Tuning a nanobody against coatomer subunit alpha

Our starting design is a 118-residue nanobody set against a mostly helical face of coatomer subunit alpha from Trametes pubescens. The target sequence may represent a single domain.

Target: MSREYLLGVTLEIERRRVAQEEPDNVRRSLELAAYFTSCRLQPAHLQIALRSAIGVFAKANNHATAAKFARRLLELNPDPKIVAQARQRIAAGDRNPRNAVEIDYDEFTEFEVCGASFTPIYKGSPAVRCPYTDAAYLPRYKGQLDPLTELTEIGASSAGLPAPRS

Starting nanobody: QVQLVESGGGLVQAGGSLRLSCVVSGSIPSGYTMGWYRQAPGKQRELVAAITNAGITSYVDSVKGRFTISKDNAKKTVYLQMNSLKPEDTADYFCNLDDFDNPYREVWGQGTQVTVSS

A model of the two together, with the target as the first chain:
Amino acid sequence: MSREYLLGVTLEIERRRVAQEEPDNVRRSLELAAYFTSCRLQPAHLQIALRSAIGVFAKANNHATAAKFARRLLELNPDPKIVAQARQRIAAGDRNPRNAVEIDYDEFTEFEVCGASFTPIYKGSPAVRCPYTDAAYLPRYKGQLDPLTELTEIGASSAGLPAPRS
Amino acid sequence: QVQLVESGGGLVQAGGSLRLSCVVSGSIPSGYTMGWYRQAPGKQRELVAAITNAGITSYVDSVKGRFTISKDNAKKTVYLQMNSLKPEDTADYFCNLDDFDNPYREVWGQGTQVTVSS
Repeated sequence: MSREYLLGVTLEIERRRVAQEEPDNVRRSLELAAYFTSCRLQPAHLQIALRSAIGVFAKANNHATAAKFARRLLELNPDPKIVAQARQRIAAGDRNPRNAVEIDYDEFTEFEVCGASFTPIYKGSPAVRCPYTDAAYLPRYKGQLDPLTELTEIGASSAGLPAPRS
Repeated sequence: QVQLVESGGGLVQAGGSLRLSCVVSGSIPSGYTMGWYRQAPGKQRELVAAITNAGITSYVDSVKGRFTISKDNAKKTVYLQMNSLKPEDTADYFCNLDDFDNPYREVWGQGTQVTVSS
């Protein structure tokens, strides 16, 4: 399994856990859904991530951002039945271009998702990496076991390892 | 959980009409698209018509003006009214429910055969 997909799957599992176990933590559910759309996914899986994000954002009355996800979805040339729903969500955002819930998601700044906290590490902020997965982590996780592999140490030297992939 | 049961297929002469019904059992998601697909022997399955929870419809060009998709929310039923039927419309017709907000939850019916004789 690709290491990019390990992060994406883990994010989606955590989002479902939060929705079930922390139902009043709407902000966190929105953040996890948005971060899933930022993973390096194949187009078919990116459509899944975008549809999930549109759903949770619309339910939270974050219609402006839901519409932006719907526009990204249309750019992937989805099945015609998906186009109809995406256009409906864009129209909803045009009628009410507001976001009711404030979240930590700056779509204009490049970021990677911390593999342990599932929070954004924006470009220019300090990060450490797992040498095997090339996953990014906040510096406070240096020395801990990489939760994606459960075998490797975050921030360990990569000397003598194969070249990492992004 | 969600099940779809189609009915209304059969044999009809060219120029005739049929009405397909798709009854939904179980919990209907709030952000759905339901549709009718068809598949002739040796052909790929194709979308015929779709309707969203908000009533927005779409049709493939070959059926525009002849087919109408509609829904009855109280009966949890989606209909395909097929008029001016042609032998080219002969196929198995399948009802589909796509939960837009939960893309892992797509549901298909078993299908109903439509045969249009010349």

Every structure and binding verdict here comes from computation, not experiment. Residues are numbered sequentially along each chain, not by an antibody scheme.

The nanobody's CDR1 and CDR2 loops meet the target's Gln85 and Gln88, while its framework reaches the target's Pro80 and Lys81. Its CDR3 brings acidic side chains to the target's Arg51, Lys81 and Arg89, and aromatic ones to the surface nearby. At each step, a script mutates the current lead, initially this design, and the variant is compared with it.

1. What do Y32K and D98L do together? The binder's Tyr32 hydrogen-bonds through its backbone to the target's Gln85, and Asp98 forms salt bridges with target Arg51 and Lys81. Result: the variant is predicted to bind far worse, and the lead stays. No reliable placement emerges. Removing an acid and adding a lysine probably suits this positively charged patch poorly.

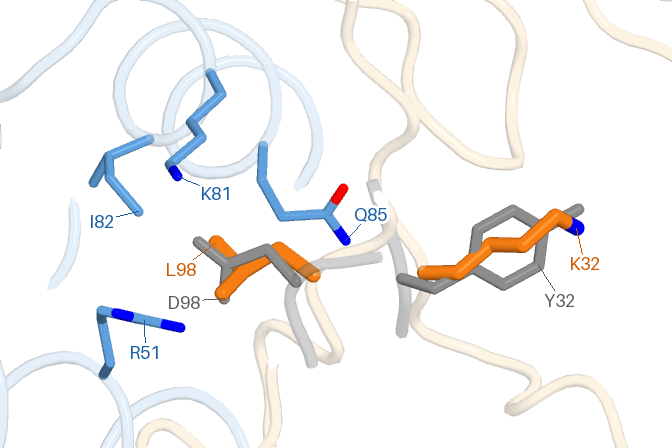
D98L and Y32K near target Arg51, Lys81 and Gln85, with old side chains gray, new ones orange and target residues blue. Each close-up shows one of several predicted models, with close polar atoms joined by dashes; only those that persist from model to model count as bonds in the text.

2. How about G31Y with Y104D? The binder's Gly31 grazes target Gln85 and Arg89, while Tyr104 rests against target Arg16 and Ile48. Result: the pair comes out behind in the prediction and is dropped. Tyr31 reaches Arg89, but the binder's Phe100 loses that contact, and Asp104 only skims Arg16. The new ring may simply compete with Phe100.

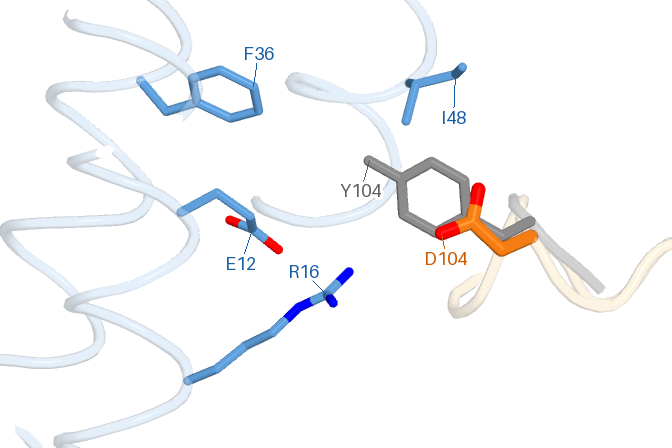
Y104D beside target Arg16, Phe36 and Ile48.

3. What follows from N53V and D98K? The binder's Asn53 hydrogen-bonds to target Gln85, and Asp98 pairs with target Arg51 and Lys81. Result: this variant underperforms badly in silico and is discarded. Its position on the target is uncertain. Lysine would put a positive charge next to others, and valine has no polar group to offer the glutamine.

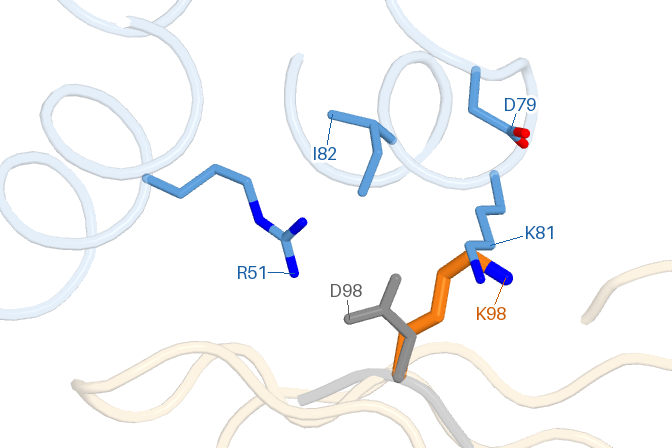
D98K, overlaid on the earlier design's pose, near target Arg51, Asp79 and Lys81.

4. What if F100M joins Y104E? The binder's Phe100 nestles among target Arg51, Ile54, Leu73, Ile82, Gln85 and Arg89, its backbone hydrogen-bonded to Arg51. Tyr104 lies against target Arg16 and Ile48. Result: the variant is predicted to bind better and becomes the current lead. The pose shifts, leaving Met100 against Gln85 and Arg89 and Glu104 without a lasting partner. The binder's Asn53 and Ala54 gain hydrogen bonds to target Gln88, while the Tyr32 bond to Gln85 and the Asp98 bridge to Arg51 disappear. The benefit may lie in this reseating, which cannot be assigned to either mutation alone.

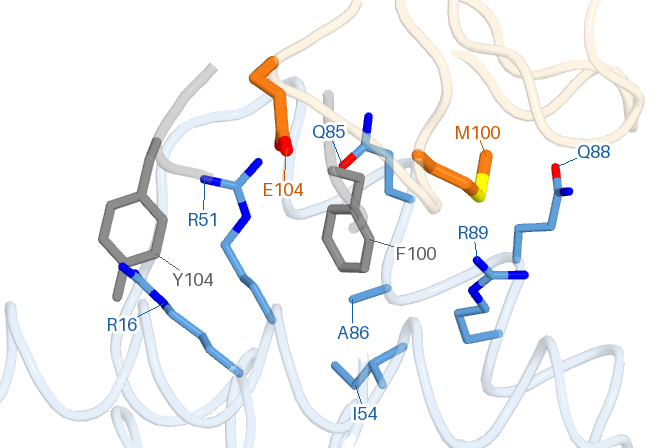
F100M and Y104E with target Arg16, Arg51, Ile54, Gln85 and Arg89.

5. Where do S58D and D98E take us? The binder's Ser58 touches target Pro80 and hydrogen-bonds to its backbone. Asp98 now engages target Lys81 and Gln85. Result: the pair is superior by the score, and both mutations carry forward. Asp58 contacts target Pro80 and Val83, and Glu98 bridges to Arg51 as well as Lys81 while keeping the Gln85 bond. The binder's Val60 also meets Pro80, though its Asn96 lets go of Lys81. Glutamate's longer reach plausibly helps, but Asp58 may share the credit.

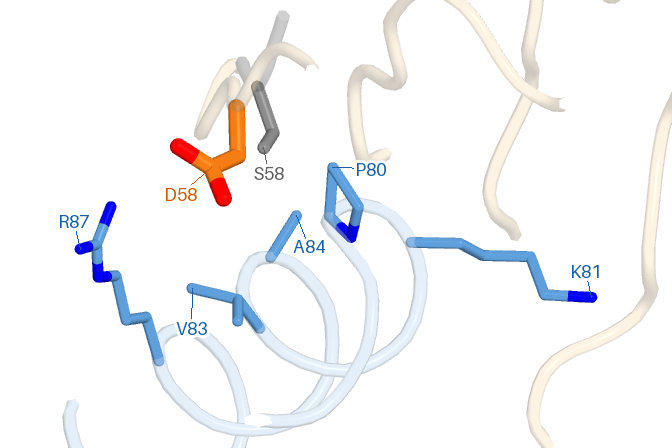
S58D near target Pro80, Val83, Ala84 and Arg87.

6. What about two tyrosines, T33Y and D58Y? The binder's Thr33 sits against target Lys81 and Gln85, hydrogen-bonding to the latter, and Asp58 touches target Pro80 and Val83. Result: by the model, the variant is much less likely to bind, so the lead holds. It finds no dependable pose. Large rings may not fit where short side chains lie close to the helix.

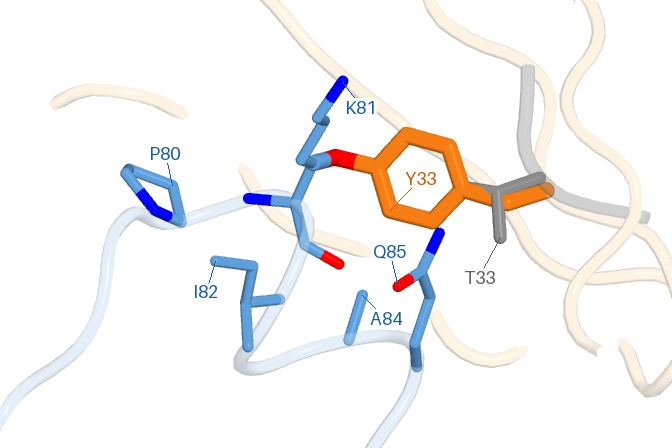
T33Y beside target Lys81, Ala84 and Gln85.

7. How do M100I and E104D compare? In the current lead, Met100 lies along target Gln85, Gln88 and Arg89, with a backbone hydrogen bond to Arg89. The binder's Glu104 has no regular partner. Result: the variant is inferior by the score and is set aside. Ile100 keeps Gln85 and Arg89 but loses Gln88 and the hydrogen bond. Asp104 stays unengaged, and the binder's Leu47 picks up target Asp79. Branched isoleucine may follow this surface less easily than flexible methionine.

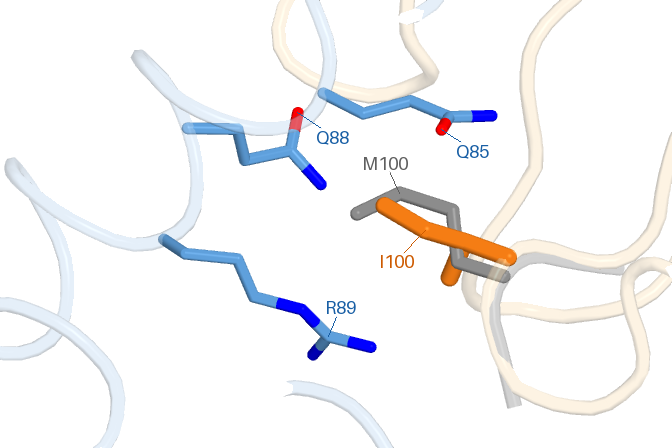
M100I against target Gln85, Gln88 and Arg89.

8. What happens with glycines, N53G and A54G? The binder's Asn53 hydrogen-bonds to target Gln88, which Ala54 both touches and bonds to through its backbone. Result: predicted binding is worse, and neither mutation is kept. Gly54 preserves the backbone bond but loses the close packing, and Gly53 hardly reaches Gln88. Adjacent glycines may also loosen CDR2.

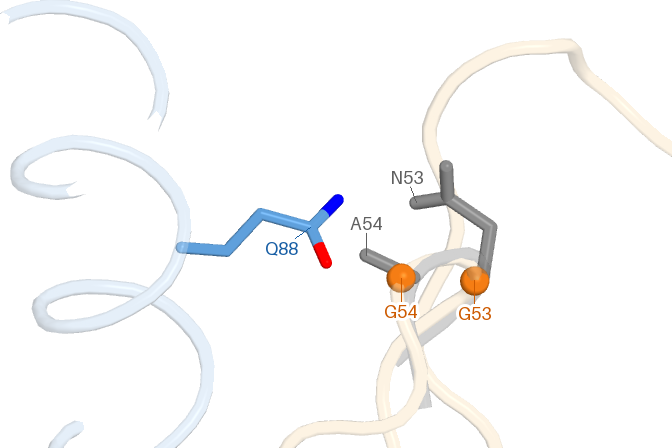
A54G and N53G next to target Gln88.

9. What comes of D58W, E98Q and N102Y? The binder's Asp58 meets target Pro80 and Val83, Glu98 bridges to target Arg51 and Lys81, and Asn102 brushes target Lys59. Result: the trio comes out far behind in the prediction, leaving the lead unchanged. Tyr102 gains a hydrogen bond to Lys59, and the binder's Glu106 pairs with Lys81. However, neutral Gln98 forms no salt bridges, Trp58 misses Val83, and the binder's Leu47, Ala50 and Ile56 lose contacts along the helix. Those losses apparently outweigh the gains.

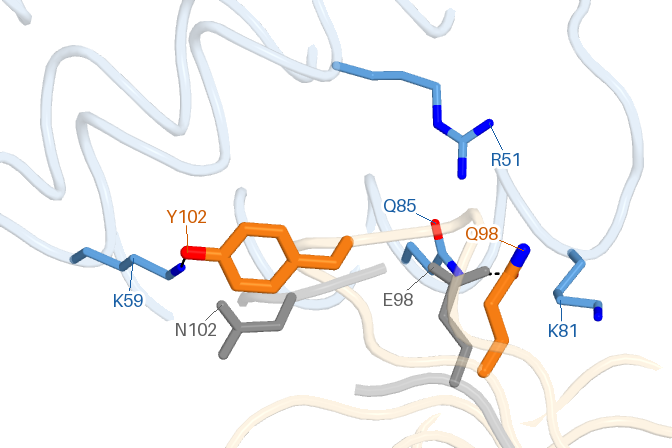
E98Q and N102Y with target Arg51, Lys59, Lys81 and Gln85.

10. How does the model treat Y59V, E98Y and D101Y? The binder's Tyr59 just reaches target Pro80, and Glu98 pairs with target Arg51 and Lys81. Asp101 touches target Lys59 and bridges to Arg89. Result: the variant is predicted to bind much worse and is not retained. No convincing complex forms, probably because bulky neutral rings replace acids that faced basic residues.

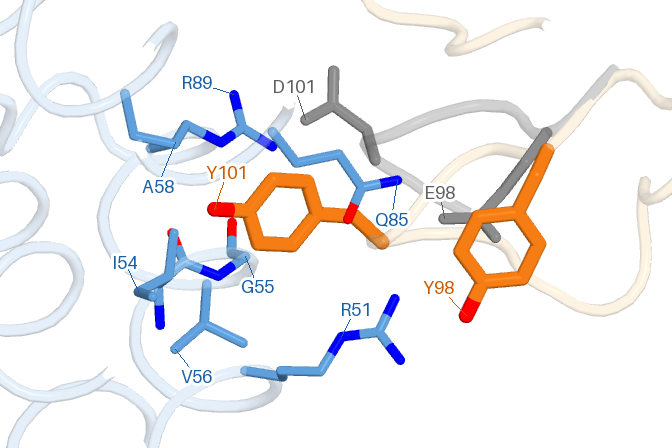
E98Y and D101Y, overlaid on the earlier design's pose, near target Arg51, Gln85 and Arg89.

11. What is the effect of T52N and T57R? The binder's Thr52 fits against target Ala84 and Gln88, hydrogen-bonding to the glutamine. Thr57 lightly touches target Ala84 and Arg87. Result: the pair underperforms heavily in silico, and the lead stands. The model cannot place it with confidence. Asparagine may not reproduce threonine's fit, and the new arginine could repel Arg87.

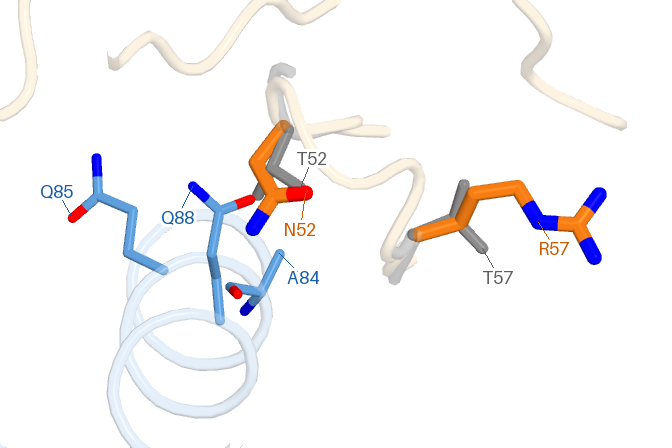
T52N and T57R, overlaid on the earlier design's pose, by target Ala84, Gln85 and Gln88.

12. What about N53H, E98D and M100Q? The binder's Asn53 bonds to target Gln88, Glu98 to target Arg51, Lys81 and Gln85, and Met100 lies along target Gln85, Gln88 and Arg89. Result: the variant is far inferior by the score and is dropped. There is no trustworthy pose to inspect. Asp98 was workable in earlier leads, so its shorter reach may matter mainly alongside the more polar Gln100 or the histidine.

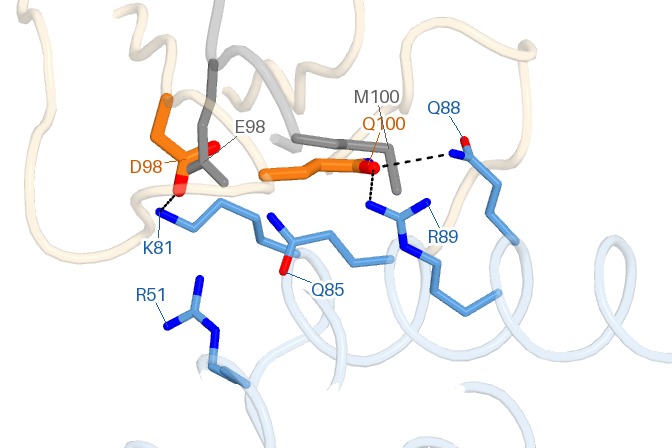
M100Q and E98D among target Arg51, Lys81, Gln85, Gln88 and Arg89.

13. How do T52H and D101E fare? The binder's Thr52 contacts target Ala84 and Gln88, while Asp101 meets target Lys59 and Arg89. Result: the model makes binding much less likely, so the lead remains. The docking is unresolved. Because Glu101 keeps the charge, a histidine crowding the helix is the more obvious suspect, though the acid's length could matter too.

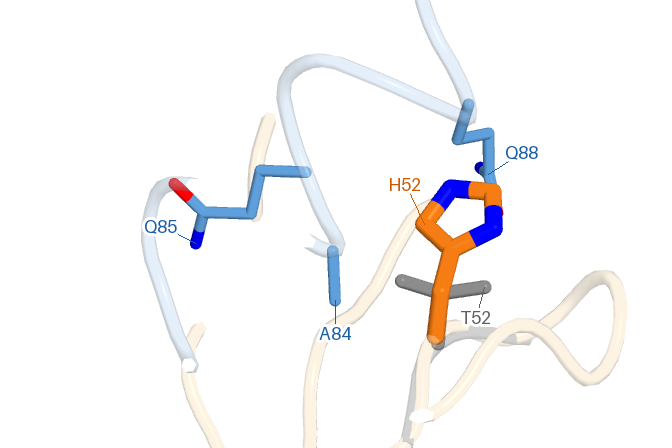
T52H, overlaid on the earlier design's pose, near target Ala84, Gln85 and Gln88.

14. What do A50G and D101Y bring? The binder's Ala50 rests on target Lys81, and Asp101 touches target Lys59 and pairs with Arg89. Result: the variant falls far behind in the prediction and is discarded. Its placement is unreliable, as with the tyrosine at 101 in step 10. Losing the salt bridge is a plausible shared cause, but neither step isolates it.

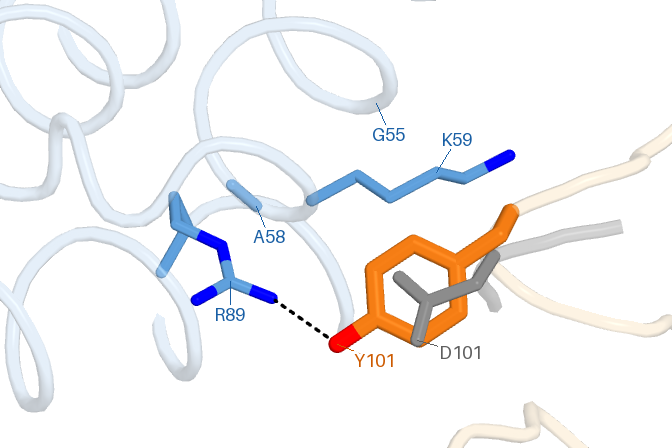
D101Y beside target Ala58, Lys59 and Arg89.

15. Where do N53H, D58Q and N102R land? The binder's Asn53 bonds to target Gln88, Asp58 touches target Pro80 and Val83, and Asn102 skims target Lys59. Result: the trio underperforms in silico and goes no further. Gln58 adds target Ala84 to its contacts, and Arg102 finds no steady partner. His53 touches Gln88 without a hydrogen bond, while the binder's Ala54 loses Gln88 and its Ile56 loses Ala84. A weakened CDR2 grip is the likely cost.

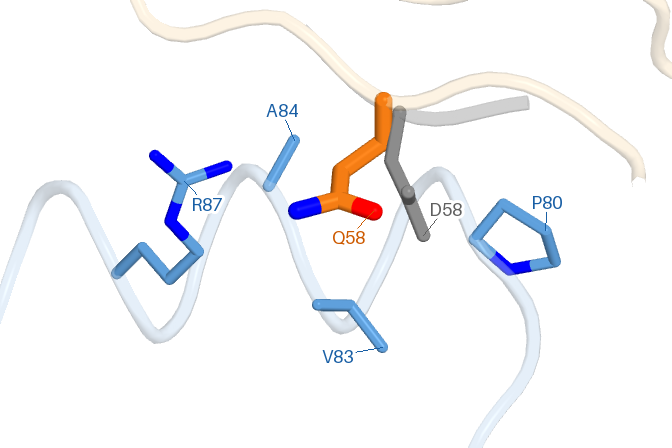
D58Q near target Pro80, Val83, Ala84 and Arg87.

16. What if M100F and E104Y restore the original aromatics? The binder's Met100 contacts target Gln85, Gln88 and Arg89, and Glu104 has no consistent contact. Result: predicted binding is far worse, and the lead keeps Met100 and Glu104. The variant has no credible pose, although the starting design held both rings. They may be incompatible with Asp58 and Glu98, which arrived after the pose shifted.

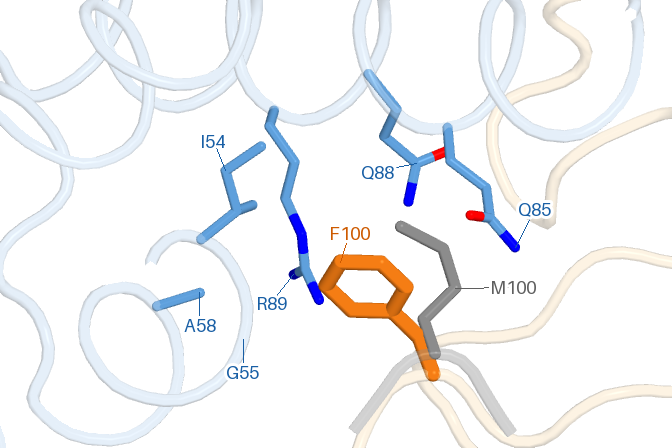
M100F, overlaid on the earlier design's pose, near target Ile54, Gln85, Gln88 and Arg89.

17. How do T52D, A54N and I56V play out? All three binder positions touch target Gln88. Thr52 also meets target Ala84, and Ile56 spans Ala84 and Arg87. Result: the variant is much inferior by the score and is left behind. The model settles on no clear arrangement. A charge beside Ala84 and a shorter side chain at 56 could both spoil the close fit.

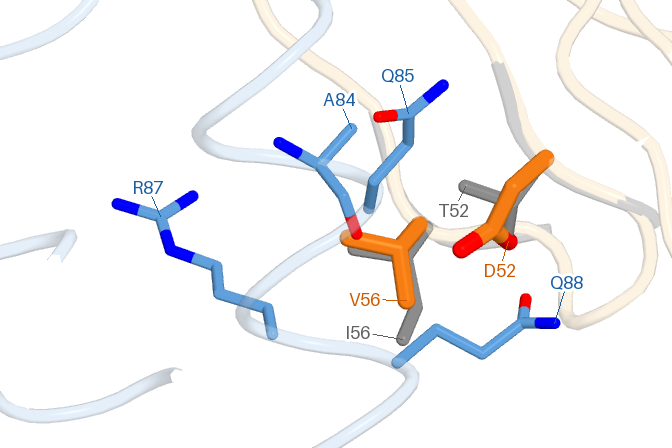
I56V and T52D, overlaid on the earlier design's pose, by target Ala84, Arg87 and Gln88.

18. What happens with G31I, A54R and T57D? The binder's Gly31 has no stable contact, Ala54 touches and backbone-bonds to target Gln88, and Thr57 grazes target Ala84 and Arg87. Result: the variant outperforms the current lead in silico and replaces it. Asp57 gains a backbone hydrogen bond to Arg87, and Ile31 brushes target Gln88 and Arg89. Arg54 preserves the Gln88 contacts despite approaching the like-charged target Arg95. The binder's Glu98 lies less snugly against target Lys81 but keeps its salt bridges. An acid near Arg87 may explain the gain, though no mutation is tested alone.

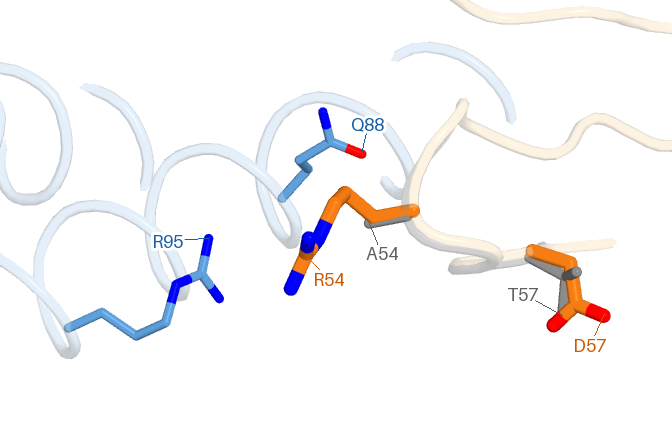
A54R and T57D with target Gln88 and Arg95.

That variant is the best design overall, carrying G31I, A54R, T57D, S58D, D98E, F100M and Y104E. It is predicted to bind far better than the starting design, with moderate confidence in the modelled interface.

Final nanobody: QVQLVESGGGLVQAGGSLRLSCVVSGSIPSIYTMGWYRQAPGKQRELVAAITNRGIDDYVDSVKGRFTISKDNAKKTVYLQMNSLKPEDTADYFCNLEDMDNPEREVWGQGTQVTVSS

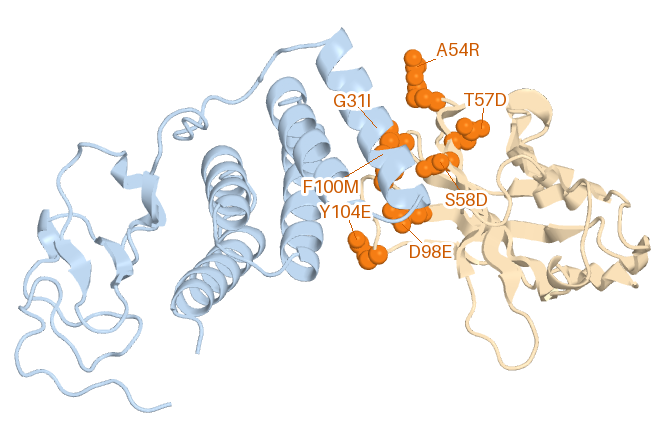
The final complex, with the target pale blue, the binder pale orange and side chains that differ from the start as orange spheres.

So what does this target want? The predictions favor a close fit along its helix from Pro80 to Arg89, with acids facing the basic side chains. In the binder's CDR3, that means Glu98 between target Arg51 and Lys81, Asp101 at target Arg89, and flexible Met100 along target Gln85 and Arg89.

Elsewhere they favor compact polar residues: the binder's Thr33 bonding to target Gln85, and its Thr52 and Asn53 to target Gln88. Position 54 contributes a backbone bond, with either alanine or arginine. The binder's Leu47, Ala50, Ile56 and Val60 supply nonpolar contact along the helix, with Asp57 near target Arg87 and Asp58 by target Pro80 and Val83.

The predictions argue against removing the binder's negative charge at 98 or 101, putting rings at 33, 52 or 58, restoring the aromatics at 100 and 104, or trimming 53 and 54 to glycine. Since every step combines mutations, these preferences are inferences, and whether any design really binds is unknown.